Target, a GTP-binding protein from Betaproteobacteria: MQVEHHELHREFPEYLEVMQALRKTDSSFSKIFDEYDSLTSEVERLEEEDIPVDDFTIEEMKKVRVLLKDKVYQILVAHKDSN

Starting design, a 65-residue minibinder: SDQEIIAISLRIYQALARSIARIERRMAARGEGPDSPENRRTMKTIRFASRIMAALAAIIAKLAQ

The predicted pose of the binder on its target:
Amino acid sequence: MQVEHHELHREFPEYLEVMQALRKTDSSFSKIFDEYDSLTSEVERLEEEDIPVDDFTIEEMKKVRVLLKDKVYQILVAHKDSN
Amino acid sequence: SDQEIIAISLRIYQALARSIARIERRMAARGEGPDSPENRRTMKTIRFASRIMAALAAIIAKLAQ
């Protein structure tokens, strides 16, 4: 199974078009989106490659990922409600 | 909250910086050539951690505006 479950478009499929539009037009949104993807990818690699980062730091990374996801969601909802 | 994201991101940034410093000291202590398999894997780890640090710094800078 090669489906990547961490991607934002899979988390919020009903906002796919809004997300794509904001990625093109809003640099602040695009930065937050890219940081979520980057952090998600790196956390998964840390867990796979047994890199020497303590468990507390990994859990802190997962907290930031969740908080960024929530921030993305709030932006998506606000944009969709405006339109 | 943005303050919570900033605080946690800074803690992670600092922890990674300490880990990189520790890894670099271990690499120097081995005394192996730069092309050794172990040193190449170590450099991959350092670049990886540095990318995470850059992402965290960008998050902090954006939210602190």

The site on the target consists of two helical stretches, S28 to E49 and F56 to K71, and the loop between them, which carries I51, P52 and V53. Nonpolar residues such as L46, M61, V64 and L67 lie among charged ones such as E35, E42, E60 and K71. Binder helix 1 runs along the second stretch, while binder helix 2 mainly covers the first stretch and the loop.

All structures and binding effects described here are computed, not measured. Each step mutates the reference, meaning the best design so far, and is judged against it.

## Step 1: I5E/R51L

On a first pass, I5E/R51L is predicted to hurt binding. In the reference, binder I5 in helix 1 rests against target L67, and binder R51 in helix 2 forms a salt bridge with target E42, near the like charge of target R45. The variant cannot be placed reliably, so its contacts are unknown. A carboxylate beside a leucine is plausibly unfavorable, but the two mutations are not separated.

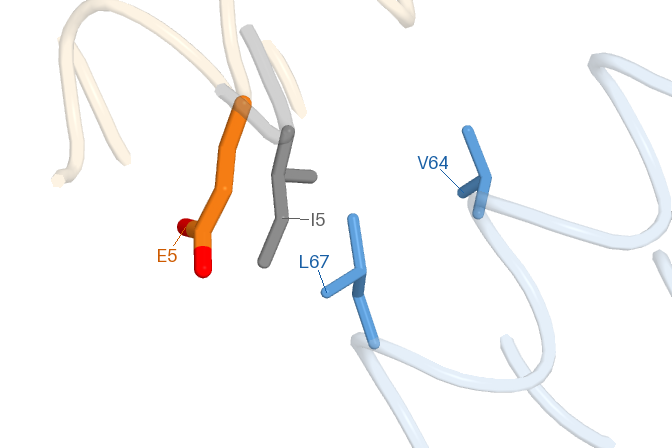
Binder I5E laid onto the reference pose near target V64 and L67, with the old side chain gray, the new one orange and target residues blue. Throughout, dashed lines are the polar contacts of just the one model drawn; the text counts only contacts that most of the models share.

## Step 2: E4D/L16V

All told, the E4D/L16V variant is expected to bind more weakly. Both positions lie in binder helix 1, where E4 meets target L67 and L16 meets target M61. Each mutation keeps the character of the side chain but shortens it. Lost reach is therefore a possible cause, although there is no dependable model of the complex to confirm it.

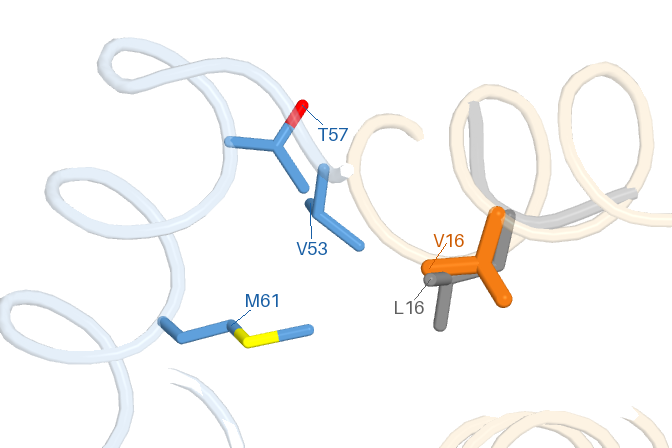
Binder L16V laid onto the reference pose, with target V53, T57 and M61.

## Step 3: D2W

The D2W mutation compromises predicted affinity. Binder D2, at the start of helix 1, pairs with target K71 in a salt bridge. Tryptophan is bulky and uncharged and cannot replace that pairing, which may explain the loss. How the variant would sit on the target is uncertain.

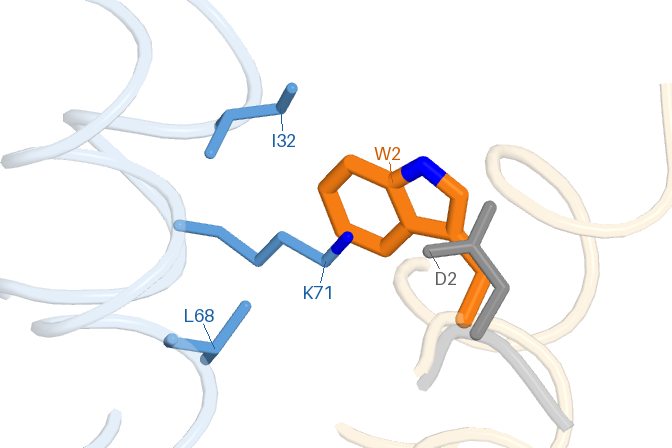
Binder D2W, with target I32, L68 and K71.

## Step 4: K44T

Swapping in K44T is predicted to leave a weaker binder. Binder K44, in helix 2, has no persistent target contact in the reference, and the variant has no trustworthy placement. The mutation removes a positive charge and puts a β-branched residue in a helix, but the contacts do not explain the result.

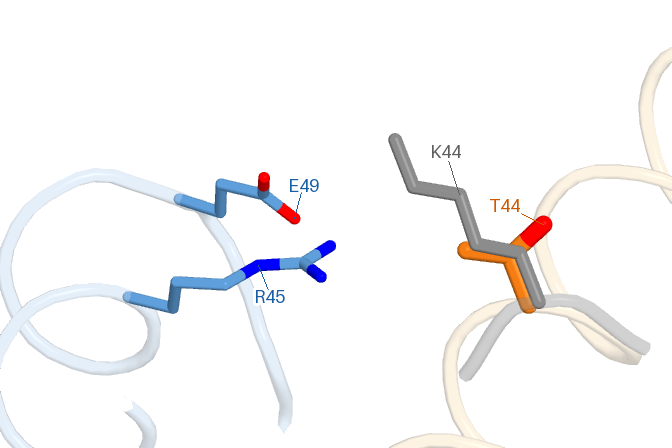
Binder K44T, with target R45 and E49.

## Step 5: R51Y/A58Y

In the prediction, R51Y/A58Y appears to hurt binding. On binder helix 2, R51 pairs with target E42, while A58 only grazes target E35. Two large aromatic rings may be hard to accommodate against this acidic surface. The bound arrangement is unresolved, however, and neither tyrosine can be blamed individually.

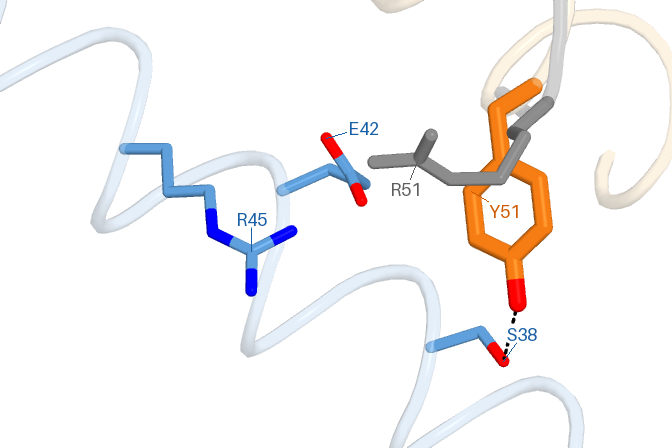
Binder R51Y, with target S38, E42 and R45.

## Step 6: T45I/A55Y

Overall, the T45I/A55Y variant is computed to bind more weakly. Binder T45 lies against I51 of the target loop, and binder A55, further along helix 2, brushes target E35 and S38. Tyrosine may be too large for the latter space, but that is conjecture given a second mutation and no reliable pose. The starting design remains the reference.

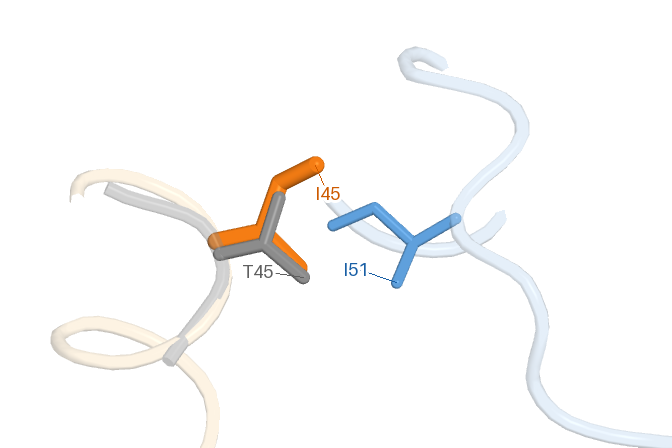
Binder T45I laid onto the reference pose, with target I51.

## Step 7: A58R/K62I

The A58R/K62I double mutation greatly boosts predicted affinity. Where binder A58 hardly reaches target E35, R58 lies along that glutamate and forms a salt bridge with it. One turn further along helix 2, binder K62 gives up its hydrogen bond and packing with target S28, and I62 settles against target K31.

Arginine offers both the length and the charge to engage E35, while isoleucine can cover the aliphatic part of a lysine. Either or both may account for the gain. Both mutations are carried forward in the new reference.

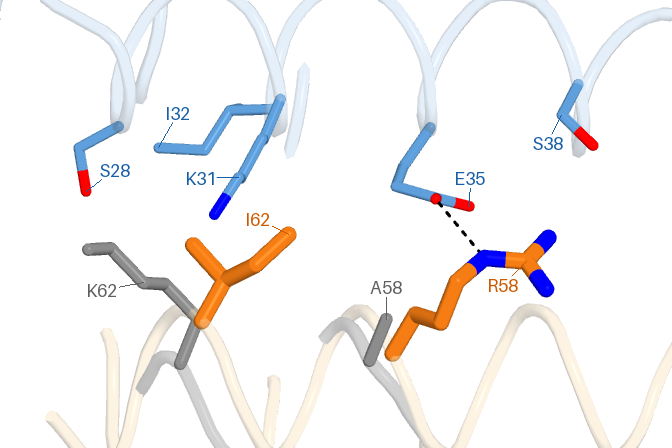
Binder A58R and K62I, with target S28, K31, I32, E35 and S38.

## Step 8: R11M/A55S

Swapping in R11M/A55S is expected to leave an about equally good binder. In helix 1, binder R11 loses its salt bridge with target E60, and M11 instead lies against target F56 and E60. Binder S55, like the alanine it replaces, only skims target E35 and S38, and now L39 as well. New nonpolar contact may offset the lost charge pair, with serine too small to add much. Neither mutation is kept.

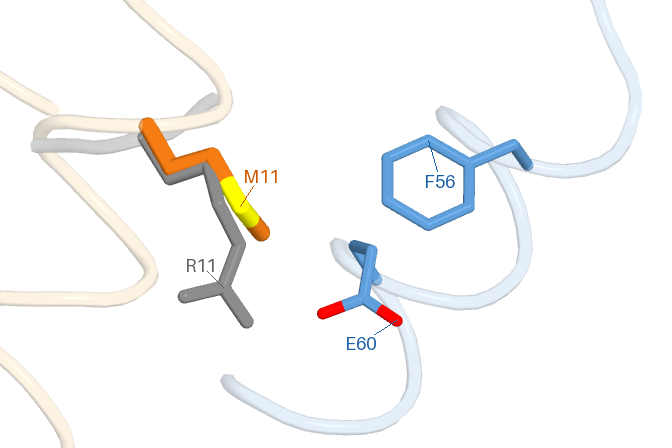
Binder R11M, with target F56 and E60.

## Step 9: I12Y/R51S

As modelled, I12Y/R51S seems to hurt binding. Binder I12 in helix 1 contacts target E60 and M61. Y12 keeps both and spreads onto target K63 and V64, but binder I8 loses its packing against target E60, K63 and V64. On helix 2, binder S51 replaces the salt bridge to target E42 with a hydrogen bond. The tyrosine may crowd out its neighbor, although this step alone cannot distinguish that from the change in charge. The reference stands.

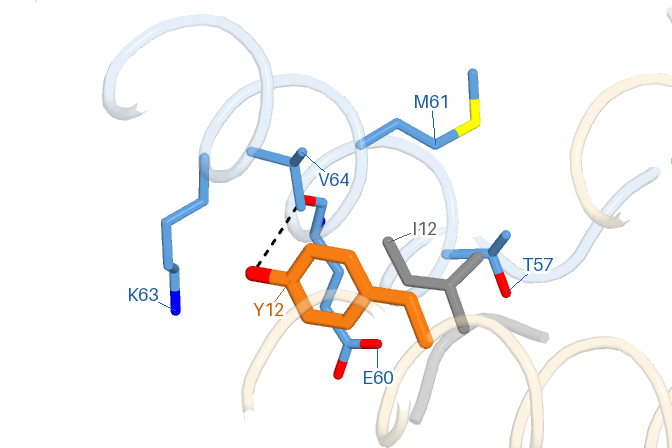
Binder I12Y, with target T57, E60, M61, K63 and V64.

## Step 10: R58Y

All told, the R58Y variant is predicted to bind far more weakly. Binder R58 provides both packing and a salt bridge at target E35, whereas Y58 makes neither and leans on target K31. Binder L63 also loses contact with target K71. This suggests that a long, positive side chain suits the position much better than an aromatic ring. R58 is retained.

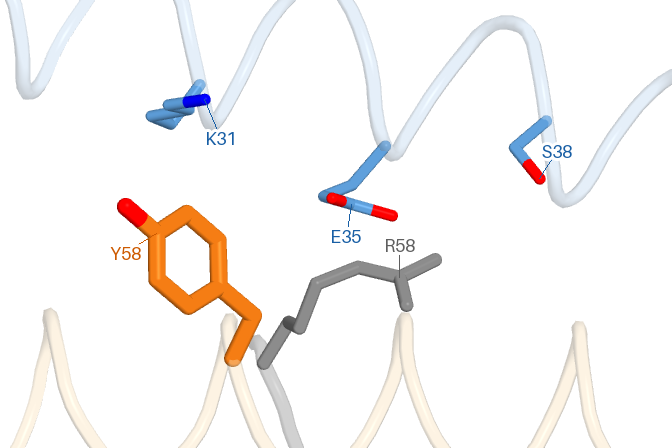
Binder R58Y, with target K31, E35 and S38.

## Step 11: A55I

The A55I mutation raises computed affinity. In place of alanine's glancing contacts, binder I55 packs against target S38 and L39, and binder L63 gains a contact with target I32. A medium-sized hydrophobic side chain appears to fill space that alanine and serine leave open, without the bulk of tyrosine. As the only mutation, A55I accounts for the gain, and it joins the reference.

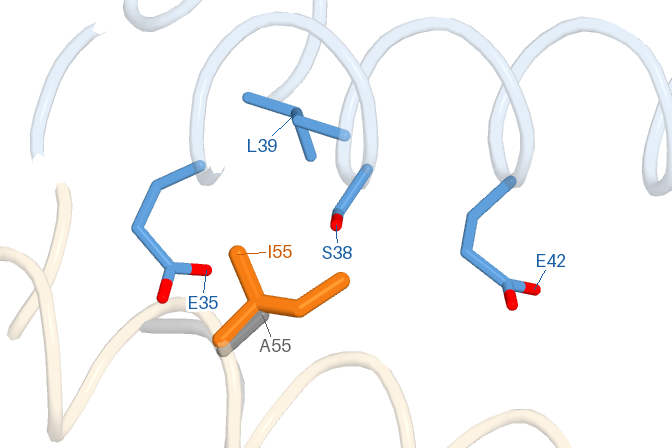
Binder A55I, with target E35, S38, L39 and E42.

## Step 12: F48T/A49F

Swapping in F48T/A49F is predicted to give a stronger binder. In the reference, binder F48 touches target E42, L46, I51 and V53, while binder A49 makes no lasting contact. Afterwards, T48 sits against target R45, L46 and I51, and F49 takes over the contact with V53. Elsewhere, binder L16 gains packing with target M61, and binder I52 with target L46.

Moving the ring one position along helix 2 may let the surrounding nonpolar residues seat more closely while the target loop stays covered. The two mutations are not tested apart and are carried forward together.

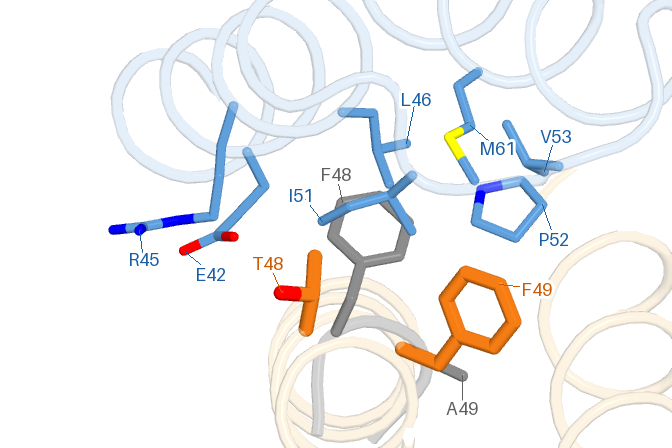
Binder F48T and A49F, with target E42, R45, L46, I51, P52, V53 and M61.

## Step 13: R51S

On its own, R51S looks neutral for predicted binding. Binder R51 both packs and forms a salt bridge with target E42, but lies close to the positive target R45. S51 hydrogen-bonds to E42, and binder F49 picks up target L46. Relief of repulsion may balance the lost salt bridge. The result also points to I12Y as the likelier liability in step 9, though the reference has since changed. R51S is not adopted.

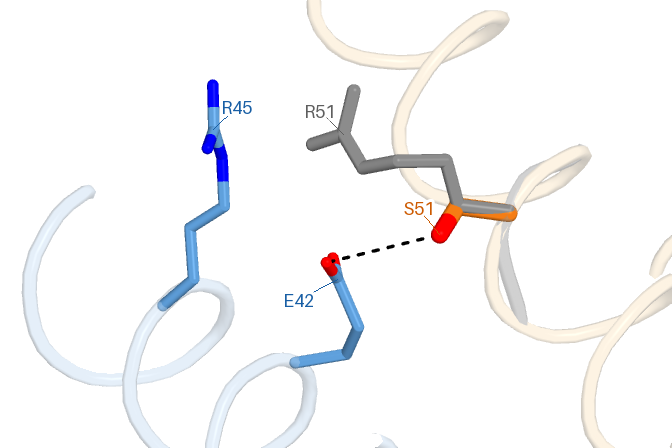
Binder R51S, with target E42 and R45.

## Step 14: R51K

On balance, the R51K variant is expected to bind much as the reference does. Binder K51 still lies against target E42 and near target R45, but forms no salt bridge. Since the like charge remains here, the simpler reading of both this step and the previous one is that the bridge contributes little. R51 stays.

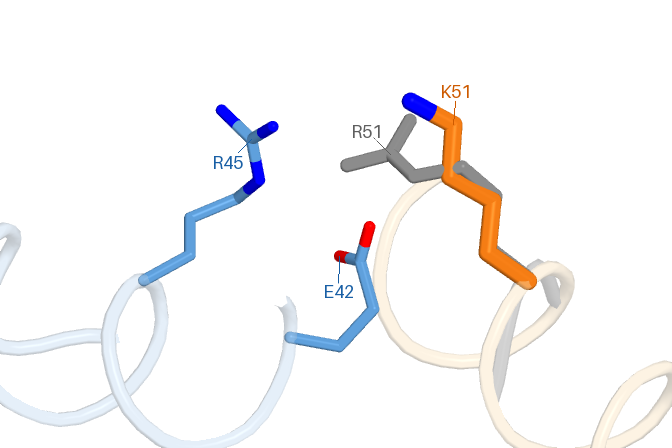
Binder R51K, with target E42 and R45.

## Step 15: I12V

The I12V mutation spares predicted affinity. Binder V12 keeps the contacts of I12 with target E60 and M61, and binder F49 gains contact with target L46. A compact aliphatic residue seems sufficient here, and unlike in the tyrosine variant, the contacts of binder I8 survive. The reference is unchanged.

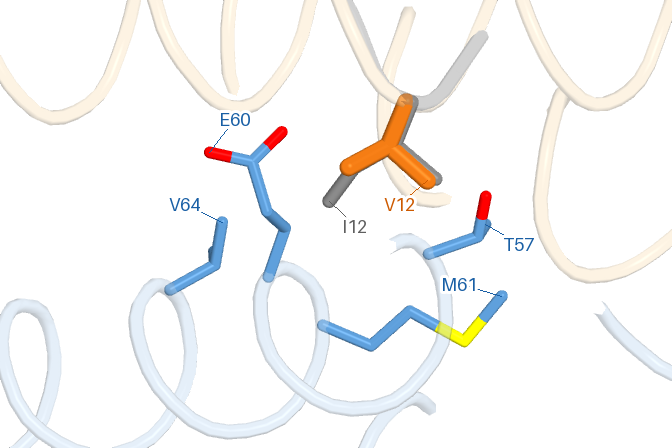
Binder I12V, with target T57, E60, M61 and V64.

## Step 16: D35G/I62M

Swapping in D35G/I62M leaves a binder of about the same modelled strength. Binder position 35 lies in a loop and has no stable target contact as either aspartate or glycine. Binder M62 covers target K31 and I32, just as I62 does in the reference, although binder L63 loses contact with target I32. Methionine appears to be an adequate substitute, but neither mutation is kept.

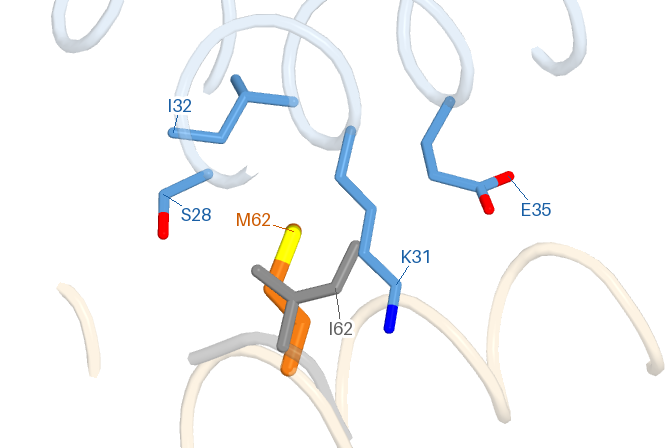
Binder I62M, with target S28, K31, I32 and E35.

## Final design and target preferences

The best design of the series is the step 12 variant, which carries F48T/A49F/A55I/A58R/K62I. It is predicted to bind far better than the starting design, and its interface is modelled with confidence.

Final sequence: SDQEIIAISLRIYQALARSIARIERRMAARGEGPDSPENRRTMKTIRTFSRIMAILARIIAILAQ

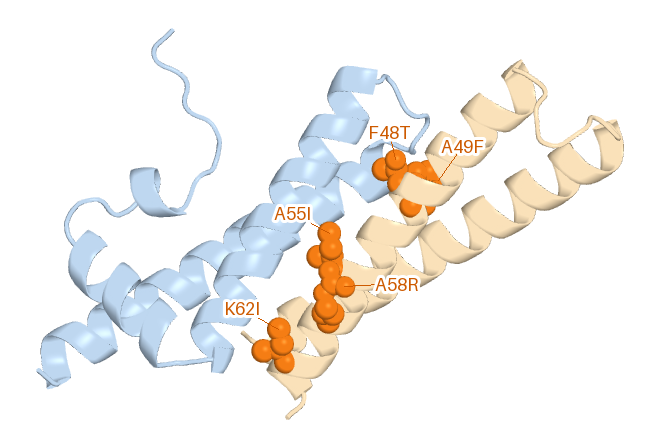
The whole final complex, with the target pale blue, the binder pale orange and the side chains that differ from the start as orange spheres.

On binder helix 2, the predictions favor a largely nonpolar face with a long positive side chain, R58, opposite target E35. They favor a medium-sized aliphatic residue at binder position 55, against target S38 and L39, and isoleucine or methionine at 62, against target K31 and I32. Near the target loop, the preferred binder pair is a small T48 with an aromatic F49 reaching target V53. Binder I52, I59 and L63 complete this face but are not varied.

On binder helix 1, the favored design sets the aliphatic I5, I8, I12 and L16 along target M61, V64, L67 and L68, with valine also acceptable at 12. Salt bridges join binder D2, E4 and R11 to target K71, K63 and E60, respectively, and binder K44 of helix 2 pairs with target E49. Not every charge pair appears necessary: binder position 51 accepts serine or lysine, and 11 accepts methionine, at least alongside A55S.

The predictions disfavor tyrosine at binder position 58 most clearly, and probably at 12. D2W and K44T also fare worse, though without reliable structures to show why. Glutamate at binder position 5, shorter side chains at 4 and 16, isoleucine at 45, leucine or tyrosine at 51, and tyrosine at 55 occur only in unfavorable pairs, so they warrant caution without being individually ruled out.